A tyrosine lay on one strand of the target, a GNAT family acetyltransferase from Undibacterium, offering both a flat ring and a hydroxyl to a partner. The partner here was a 67-residue minibinder. All structures and outcomes that follow were computed predictions, and none was measured in an experiment.

Target sequence: MNLKLEACTLNDAAQLAELRVLAMRPSLERIGRFDAKRARQRLLQNFSTEYTRLIKLDGMLAGFLVLRPQDKDLLLDHFYLHPDFQQRGLGSAVIELVLAEADELGKIIHVGVLRDSDANRFYLRHSFVLREVGEFDNYYLRYPQADSRRCD

Starting binder: MLTPEEFDPKELRRFVMFVLPAEASKYSSEELDRRLDPRNLTPEEREKYARLIEDYKEFPGGDHAVV

Computed backbone of the complex, before any changes:
């Protein structure tokens, strides 16, 4: 199977907004906070083709992520897999590519995730450390590694 | 309407960095610290941020779907 991160265009914006709605629905419904219109608006409000990468598996759109510069560091702003591509280890394969890029650049990655999300366990497994607990979100960072090709 | 003393500076900076990253990217870290000092916010900026923070608390958007 061929995994690729590809450039995004403005023509992708509507499709990615819908992908985010699908991907987030279970976790937001669990806490009573799902609103499809707001979920779409939240993505479109900060949408950037420059930092958005399509996740393609054998040419199929499997998800997307947004990795943007933030001062001297990186922010992993969004990371969503389409429900049909979840539970297959794809997230781990993708994050390893992101970590390798951050290692090459020598940059810290920041991420914030909803406190009751499965994403918390995911980031902890991939060398992220909890930095701060907010009211609704946990905030993690990951330090770059000089000699590692992988971080498990 | 919140006064400058009622904003938590740490919470406001965190909110802008993680929820409004396009806005955050317009400024250096030092400029952002100065601009987001609650004492430097205009009344309009305070109302804007207070409203955005409250909306985020009602409809959080920071989740990732990666498993």
């Amino acid at each position: 199977m061929n995994l690729k991160l590809e450039a995004c265009t403005l023509n992708d914006a509507a499709q990615l907004a819908e992908l985010r709605v699908l991907a987030m629905r279970p976790s937001l419904e669990r806490i009573g906070r799902f609103d499809a219109k707001r979920a779409r608006q939240r993505l479109l409000q900060n949408f950037s083709t420059e930092y958005t990468r399509l996740i393609k598996l054998d040419g199929m759109l499997a998800g997307f992520l947004v990795l943007r510069p933030q001062d001297k560091d990186l922010l992993l702003d969004h990371f969503y897999l389409h429900p049909d591509f979840q539970q297959r280890g794809l997230g781990s394969a993708v994050i390893e590519l992101v970590l390798a890029e951050a290692d090459e650049l020598g940059k810290i990655i920041h991420v914030g995730v909803l406190r009751d999300s499965d994403a918390n366990r995911f980031y902890l497994r991939h060398s992220f450390v909890l930095r701060e607990v907010g009211e609704f979100d946990n905030y993690y960072l990951r330090y770059p590694q000089a000699d590692s090709r992988r971080c498990d | 309407m919140l006064t400058p003393e009622e904003f938590d500076p740490k919470e406001l900076r965190r909110f802008v960095m993680f929820v409004l990253p396009a806005e955050a990217s317009k400024y250096s870290s030092e400029e952002l610290d100065r601009r987001l000092d609650p004492r430097n916010l205009t009344p309009e900026e305070r109302e804007k941020y207070a409203r955005l923070i409250e909306d985020y608390k009602e409809f959080p958007g920071g989740d990732h779907a990666v498993v």

That tyrosine was the target's Tyr139. Each round made substitutions in the parent, meaning the best binder so far, and compared the variant with it.

Round 1 made Phe18Ile in the binder's first helix, where the phenylalanine lay against the target's Leu75, His110, Val111, Gly112 and Tyr139. The predicted verdict was a loss. The variant could not be placed reliably on the target, perhaps because a branched side chain could not cover this strand surface as a flat ring did.

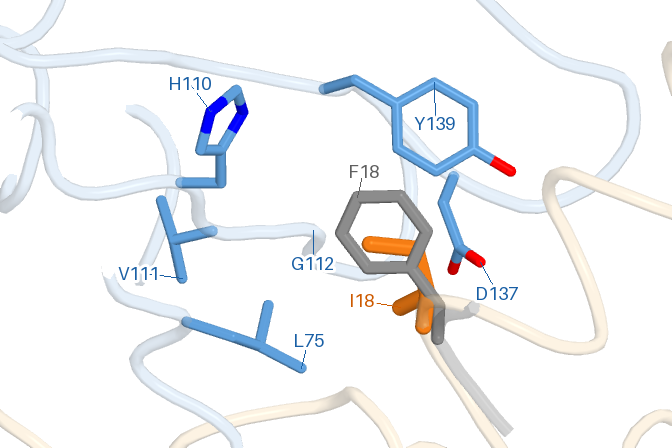
Phe18Ile near the target's Leu75, His110 and Tyr139, with the old side chain gray, the new one orange and target residues blue. Only one of the repeated predictions is pictured each time, with dashes for its possible hydrogen bonds; the text goes by what most predictions agree on, which may be fewer bonds.

Round 2 combined Val19Leu and Pro60Met. The valine's backbone had hydrogen-bonded to the target's Asn46, while the loop proline rested on the target's Arg33, Leu114 and Phe136. The variant's predicted binding fell far below the parent's. No dependable pose emerged, and neither substitution could be blamed separately.

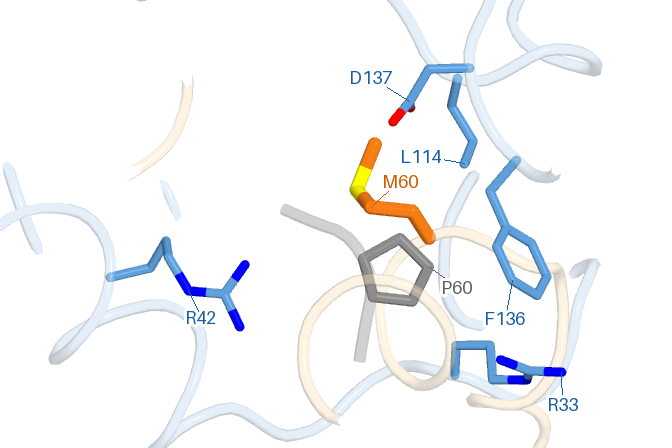
Pro60Met, with the variant laid onto the parent's pose, near the target's Arg33, Leu114 and Phe136.

Round 3 tried Phe18Leu, again replacing the ring that touched the target's Leu75, His110 and Tyr139. In the model, this made the binder far less sticky, and its placement was again uncertain. Hydrophobicity alone apparently could not replace the ring's shape, though nothing explained why leucine fared worse than isoleucine.

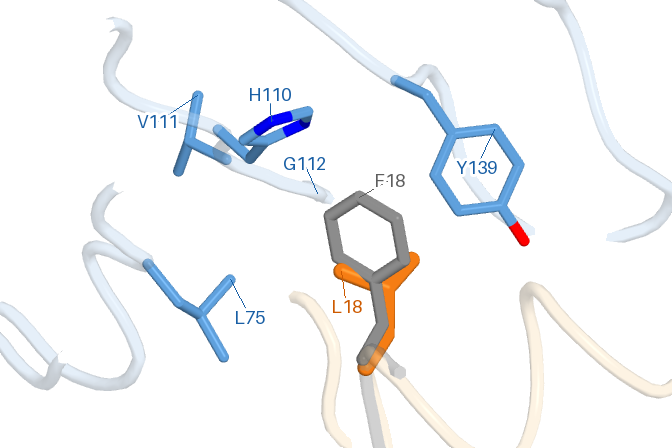
Phe18Leu near the target's Leu75, His110 and Tyr139.

Round 4 made Ser29Tyr in the third helix, where the serine only grazed the target's Asp71. With this substitution, the binder's predicted hold tightened. The tyrosine packed against the target's Asp71 and Asp73 and hydrogen-bonded to Asp73, His110 and the backbone of Gln70. Its length and hydroxyl probably reached polar partners that serine could not. This variant became the parent.

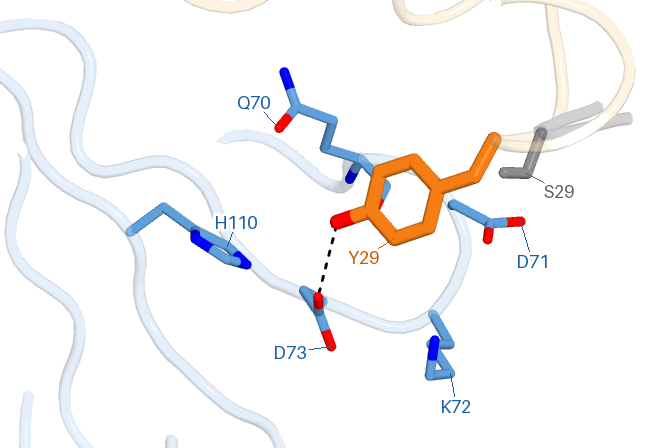
Ser29Tyr near the target's Gln70, Asp71, Asp73 and His110.

Round 5 paired Asp63Gly with Val67Thr. The aspartate, in the binder's strand, had touched the target's Met24 and Leu114 and hydrogen-bonded to Ser27, Ser117 and Tyr80. The terminal valine shared a backbone hydrogen bond with the target's Gln87. The computed verdict was a gain, and both substitutions were carried forward. Glycine kept the Tyr80 bond and paired with the backbone of the target's Phe79, while threonine bonded further to Gln87 and touched Asp118. Removing a confined charge may have helped, but this round could not divide the credit.

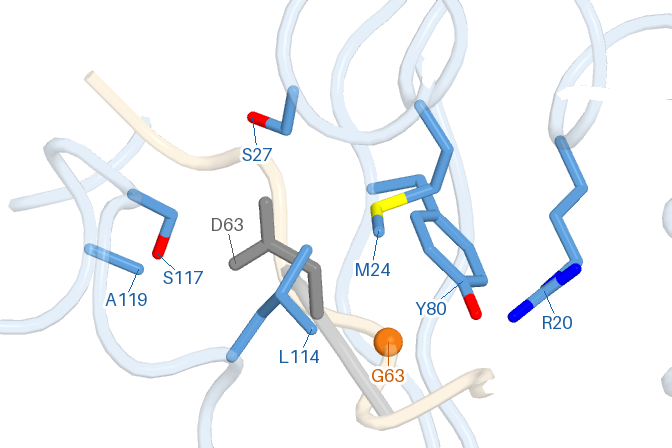
Asp63Gly near the target's Met24, Ser27, Tyr80 and Ser117.

Round 6 made Met17Tyr in the first helix, where methionine packed on the target's Gln70 and bonded to it through the backbone. The variant's predicted binding underperformed the parent's. Tyrosine touched Gln70 and the target's His110 but lost the backbone bond, and the binder's Tyr29 lost packing on the target's Asp71 and Lys72. The bulky ring may have crowded this corner.

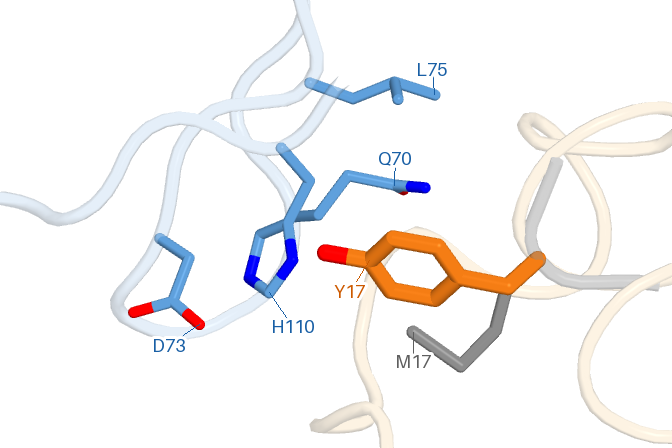
Met17Tyr near the target's Gln70 and His110.

Round 7 made Phe59Lys in a binder loop. The ring had rested on the target's Asp35 and Arg38, with a backbone hydrogen bond to Arg42. The substitution rendered the modelled binder far less sticky. Lysine kept the arginine contacts but lost Asp35. It probably gave up a broad packing face while bringing positive charge into an already positive patch.

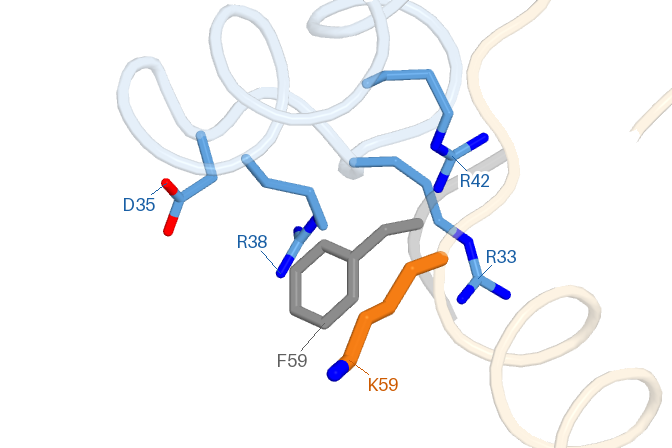
Phe59Lys near the target's Asp35, Arg38 and Arg42.

Round 8 made Glu58Gln in the fourth helix, whose backbone at this position hydrogen-bonded to the target's Arg33. With glutamine present, the predicted hold stayed about the same, so the parent was retained. Glutamine merely brushed Arg33, suggesting that neither the bond nor the negative charge mattered much.

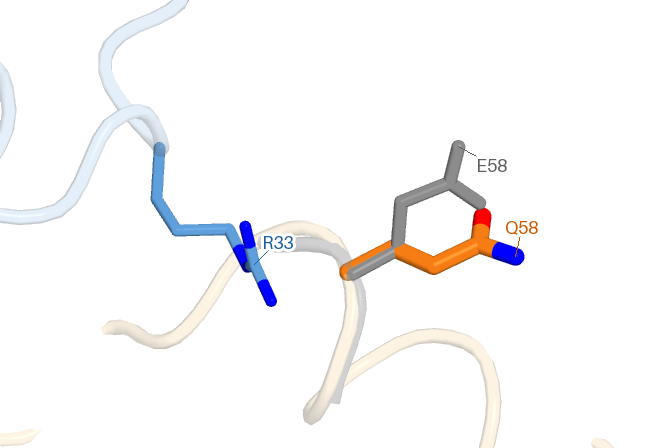
Glu58Gln near the target's Arg33.

Round 9 made Lys10Glu, reversing the charge of a first-helix residue that formed a salt bridge with the target's Glu132. The predicted verdict was neutral, and lysine stayed. Glutamate found no lasting partner. The bridge was apparently dispensable, perhaps because the binder's Arg14 could also pair with Glu132.

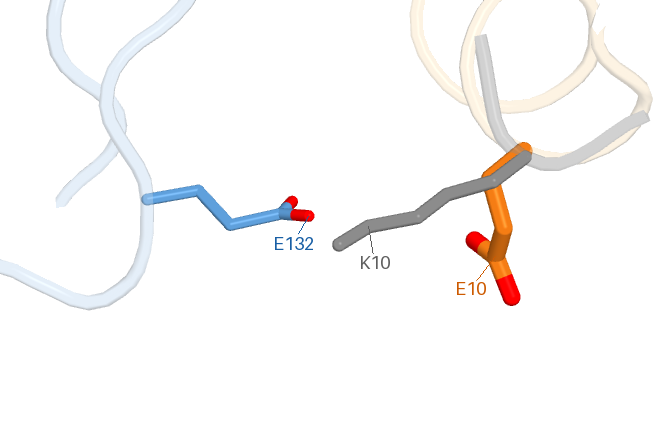
Lys10Glu near the target's Glu132.

Round 10 combined Met17Ile and Thr67Glu. Methionine had contacted the target's Gln70, and threonine its Gln87 and Asp118. The variant's predicted binding paralleled the parent's, and neither substitution was kept. Isoleucine preserved the packing and backbone bond at Gln70. Glutamate kept the backbone pairing with Gln87, touched the target's Phe122 and formed a salt bridge with its Arg125. Both seemed tolerated, although opposing effects could have cancelled.

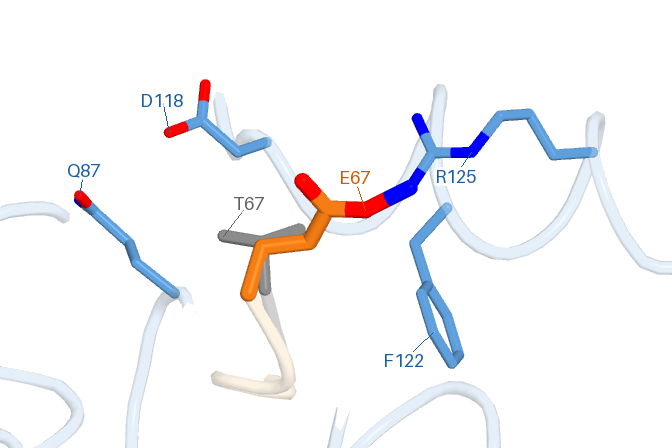
Thr67Glu near the target's Gln87, Asp118, Phe122 and Arg125.

Round 11 made Gly62Leu in the loop before the binder's strand. Glycine had only skimmed the target's Met24, Gly112, Val113, Leu114 and Asp137. In the model, the substitution made the binder stickier. Leucine packed on the target's Gly112, Asp137 and Tyr139, and its backbone hydrogen-bonded to Leu114 and Asp137. It likely filled space that glycine had left empty. This variant became the parent.

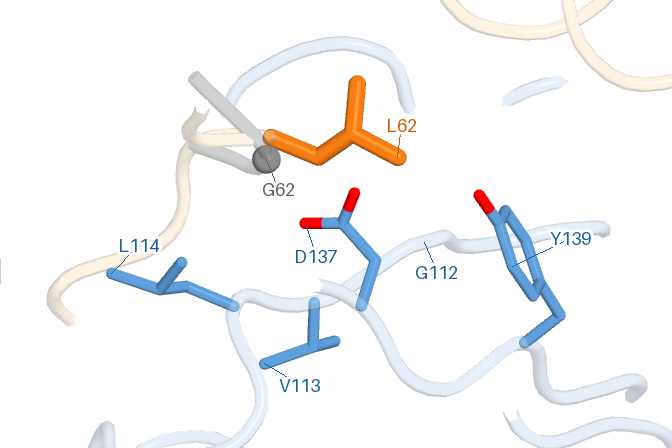
Gly62Leu near the target's Gly112, Leu114, Asp137 and Tyr139.

Round 12 paired Pro60Trp with Thr67Arg. Proline had lain on the target's Arg33 and Phe136, and threonine against its Gln87 and Asp118. With both present, the predicted hold loosened greatly. Tryptophan added contact with the target's Ile31, and arginine formed a salt bridge with Asp118, but the binder's Tyr56 and Phe59 lost their contacts with the target's Arg42. Replacing the rigid proline may have disturbed the loop, although neither substitution was tested alone.

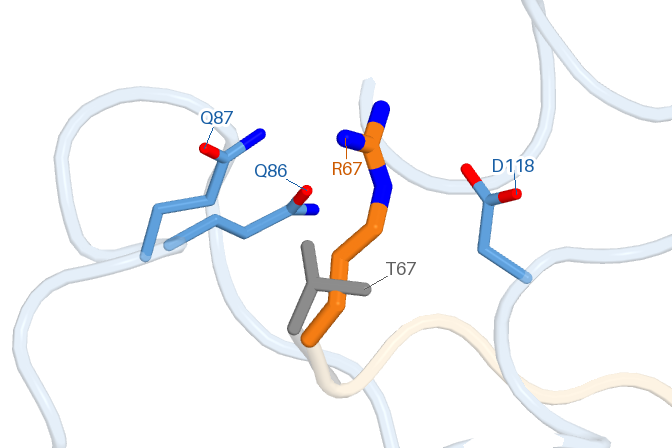
Thr67Arg near the target's Gln86, Gln87 and Asp118.

Round 13 made Thr67Val, restoring the starting residue where threonine bonded to the target's Gln87 and touched Asp118. The computed verdict was neutral, and threonine stayed. Valine kept the backbone pairing and the packing without the side-chain bond. The hydroxyl thus seemed unimportant, which pointed to Asp63Gly as the likelier source of the gain in round 5, although the parent had since changed.

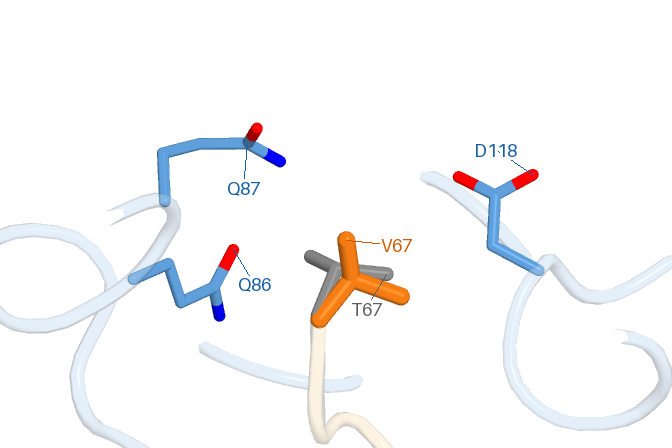
Thr67Val near the target's Gln87 and Asp118.

Round 14 made Ala22Lys in the second helix, where alanine touched the target's Asn46 and bonded to it through the backbone. The variant's predicted binding roughly matched the parent's, and alanine was retained. Lysine made the same contacts, so its extra length and charge apparently found no use.

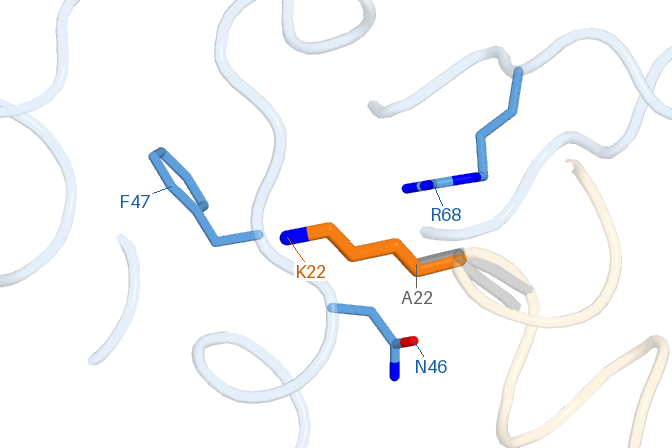
Ala22Lys near the target's Asn46, Phe47 and Arg68.

Round 15 made Glu58Lys, at a glutamate that by now only brushed the target's Arg33. The modelled binder was about as sticky as before, and the parent stood. Lysine was just as loosely engaged. With negative, neutral and positive side chains all tolerated, this position probably contributed little.

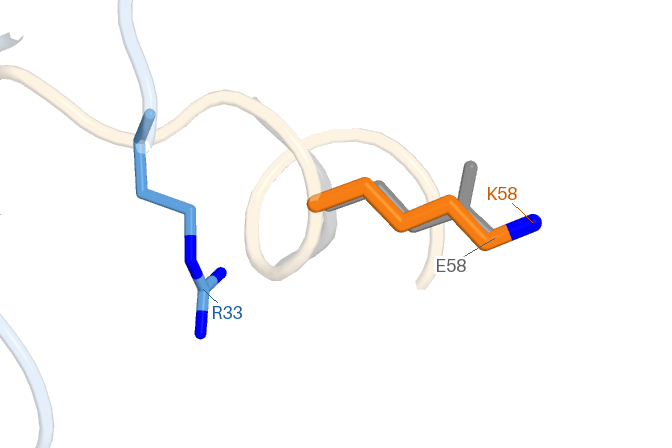
Glu58Lys near the target's Arg33.

Round 16 combined Asp55Trp and Tyr56Lys in the fourth helix. The aspartate had formed a salt bridge with the target's Arg38, while the tyrosine packed on its Arg42 and hydrogen-bonded to Asp137. With both substitutions present, the predicted hold loosened. Tryptophan lay against Arg38 without the charge pairing, and lysine formed a salt bridge with Asp137 but left Arg42. The helix may have suited these arginines less well, though the two effects could not be separated.

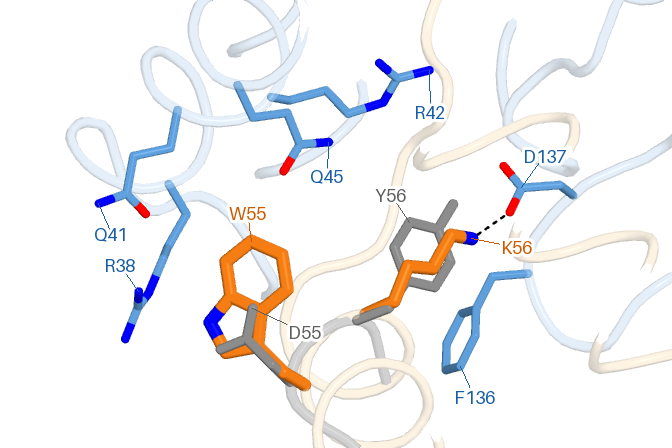
Asp55Trp and Tyr56Lys near the target's Arg38, Arg42 and Asp137.

The best design overall was the parent from round 11, carrying Ser29Tyr, Gly62Leu, Asp63Gly and Val67Thr. Its predicted binding was far better than the starting design's, and its interface was modelled with confidence.

Final binder: MLTPEEFDPKELRRFVMFVLPAEASKYSYEELDRRLDPRNLTPEEREKYARLIEDYKEFPGLGHAVT

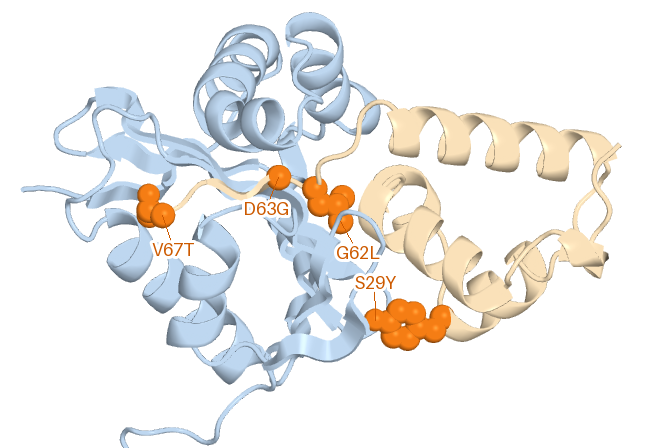
The whole final complex, with the target pale blue, the binder pale orange and the side chains that differ from the start shown as orange spheres.

The predictions favored a binder with phenylalanine at 18, over the target's Leu75, His110 and Tyr139, and another at 59, against the target's Asp35 and Arg38. They also favored tyrosine at 29, reaching the target's Asp73 and His110, leucine at 62 beside its Tyr139, and probably glycine at 63. The binder's His64, Ala65 and Val66 lay against the target's Leu76, Phe79, Leu81, Phe122 and Tyr123, but their importance went untested.

Binder positions 10, 22, 58 and 67 tolerated the changes tried in the neutral rounds, and a new salt bridge was no guarantee of a predicted gain. The models argued against isoleucine or leucine at 18, tyrosine at 17 and lysine at 59. More tentatively, since they were changed only in pairs, they favored leaving the binder's Val19, Asp55, Tyr56 and Pro60 in place.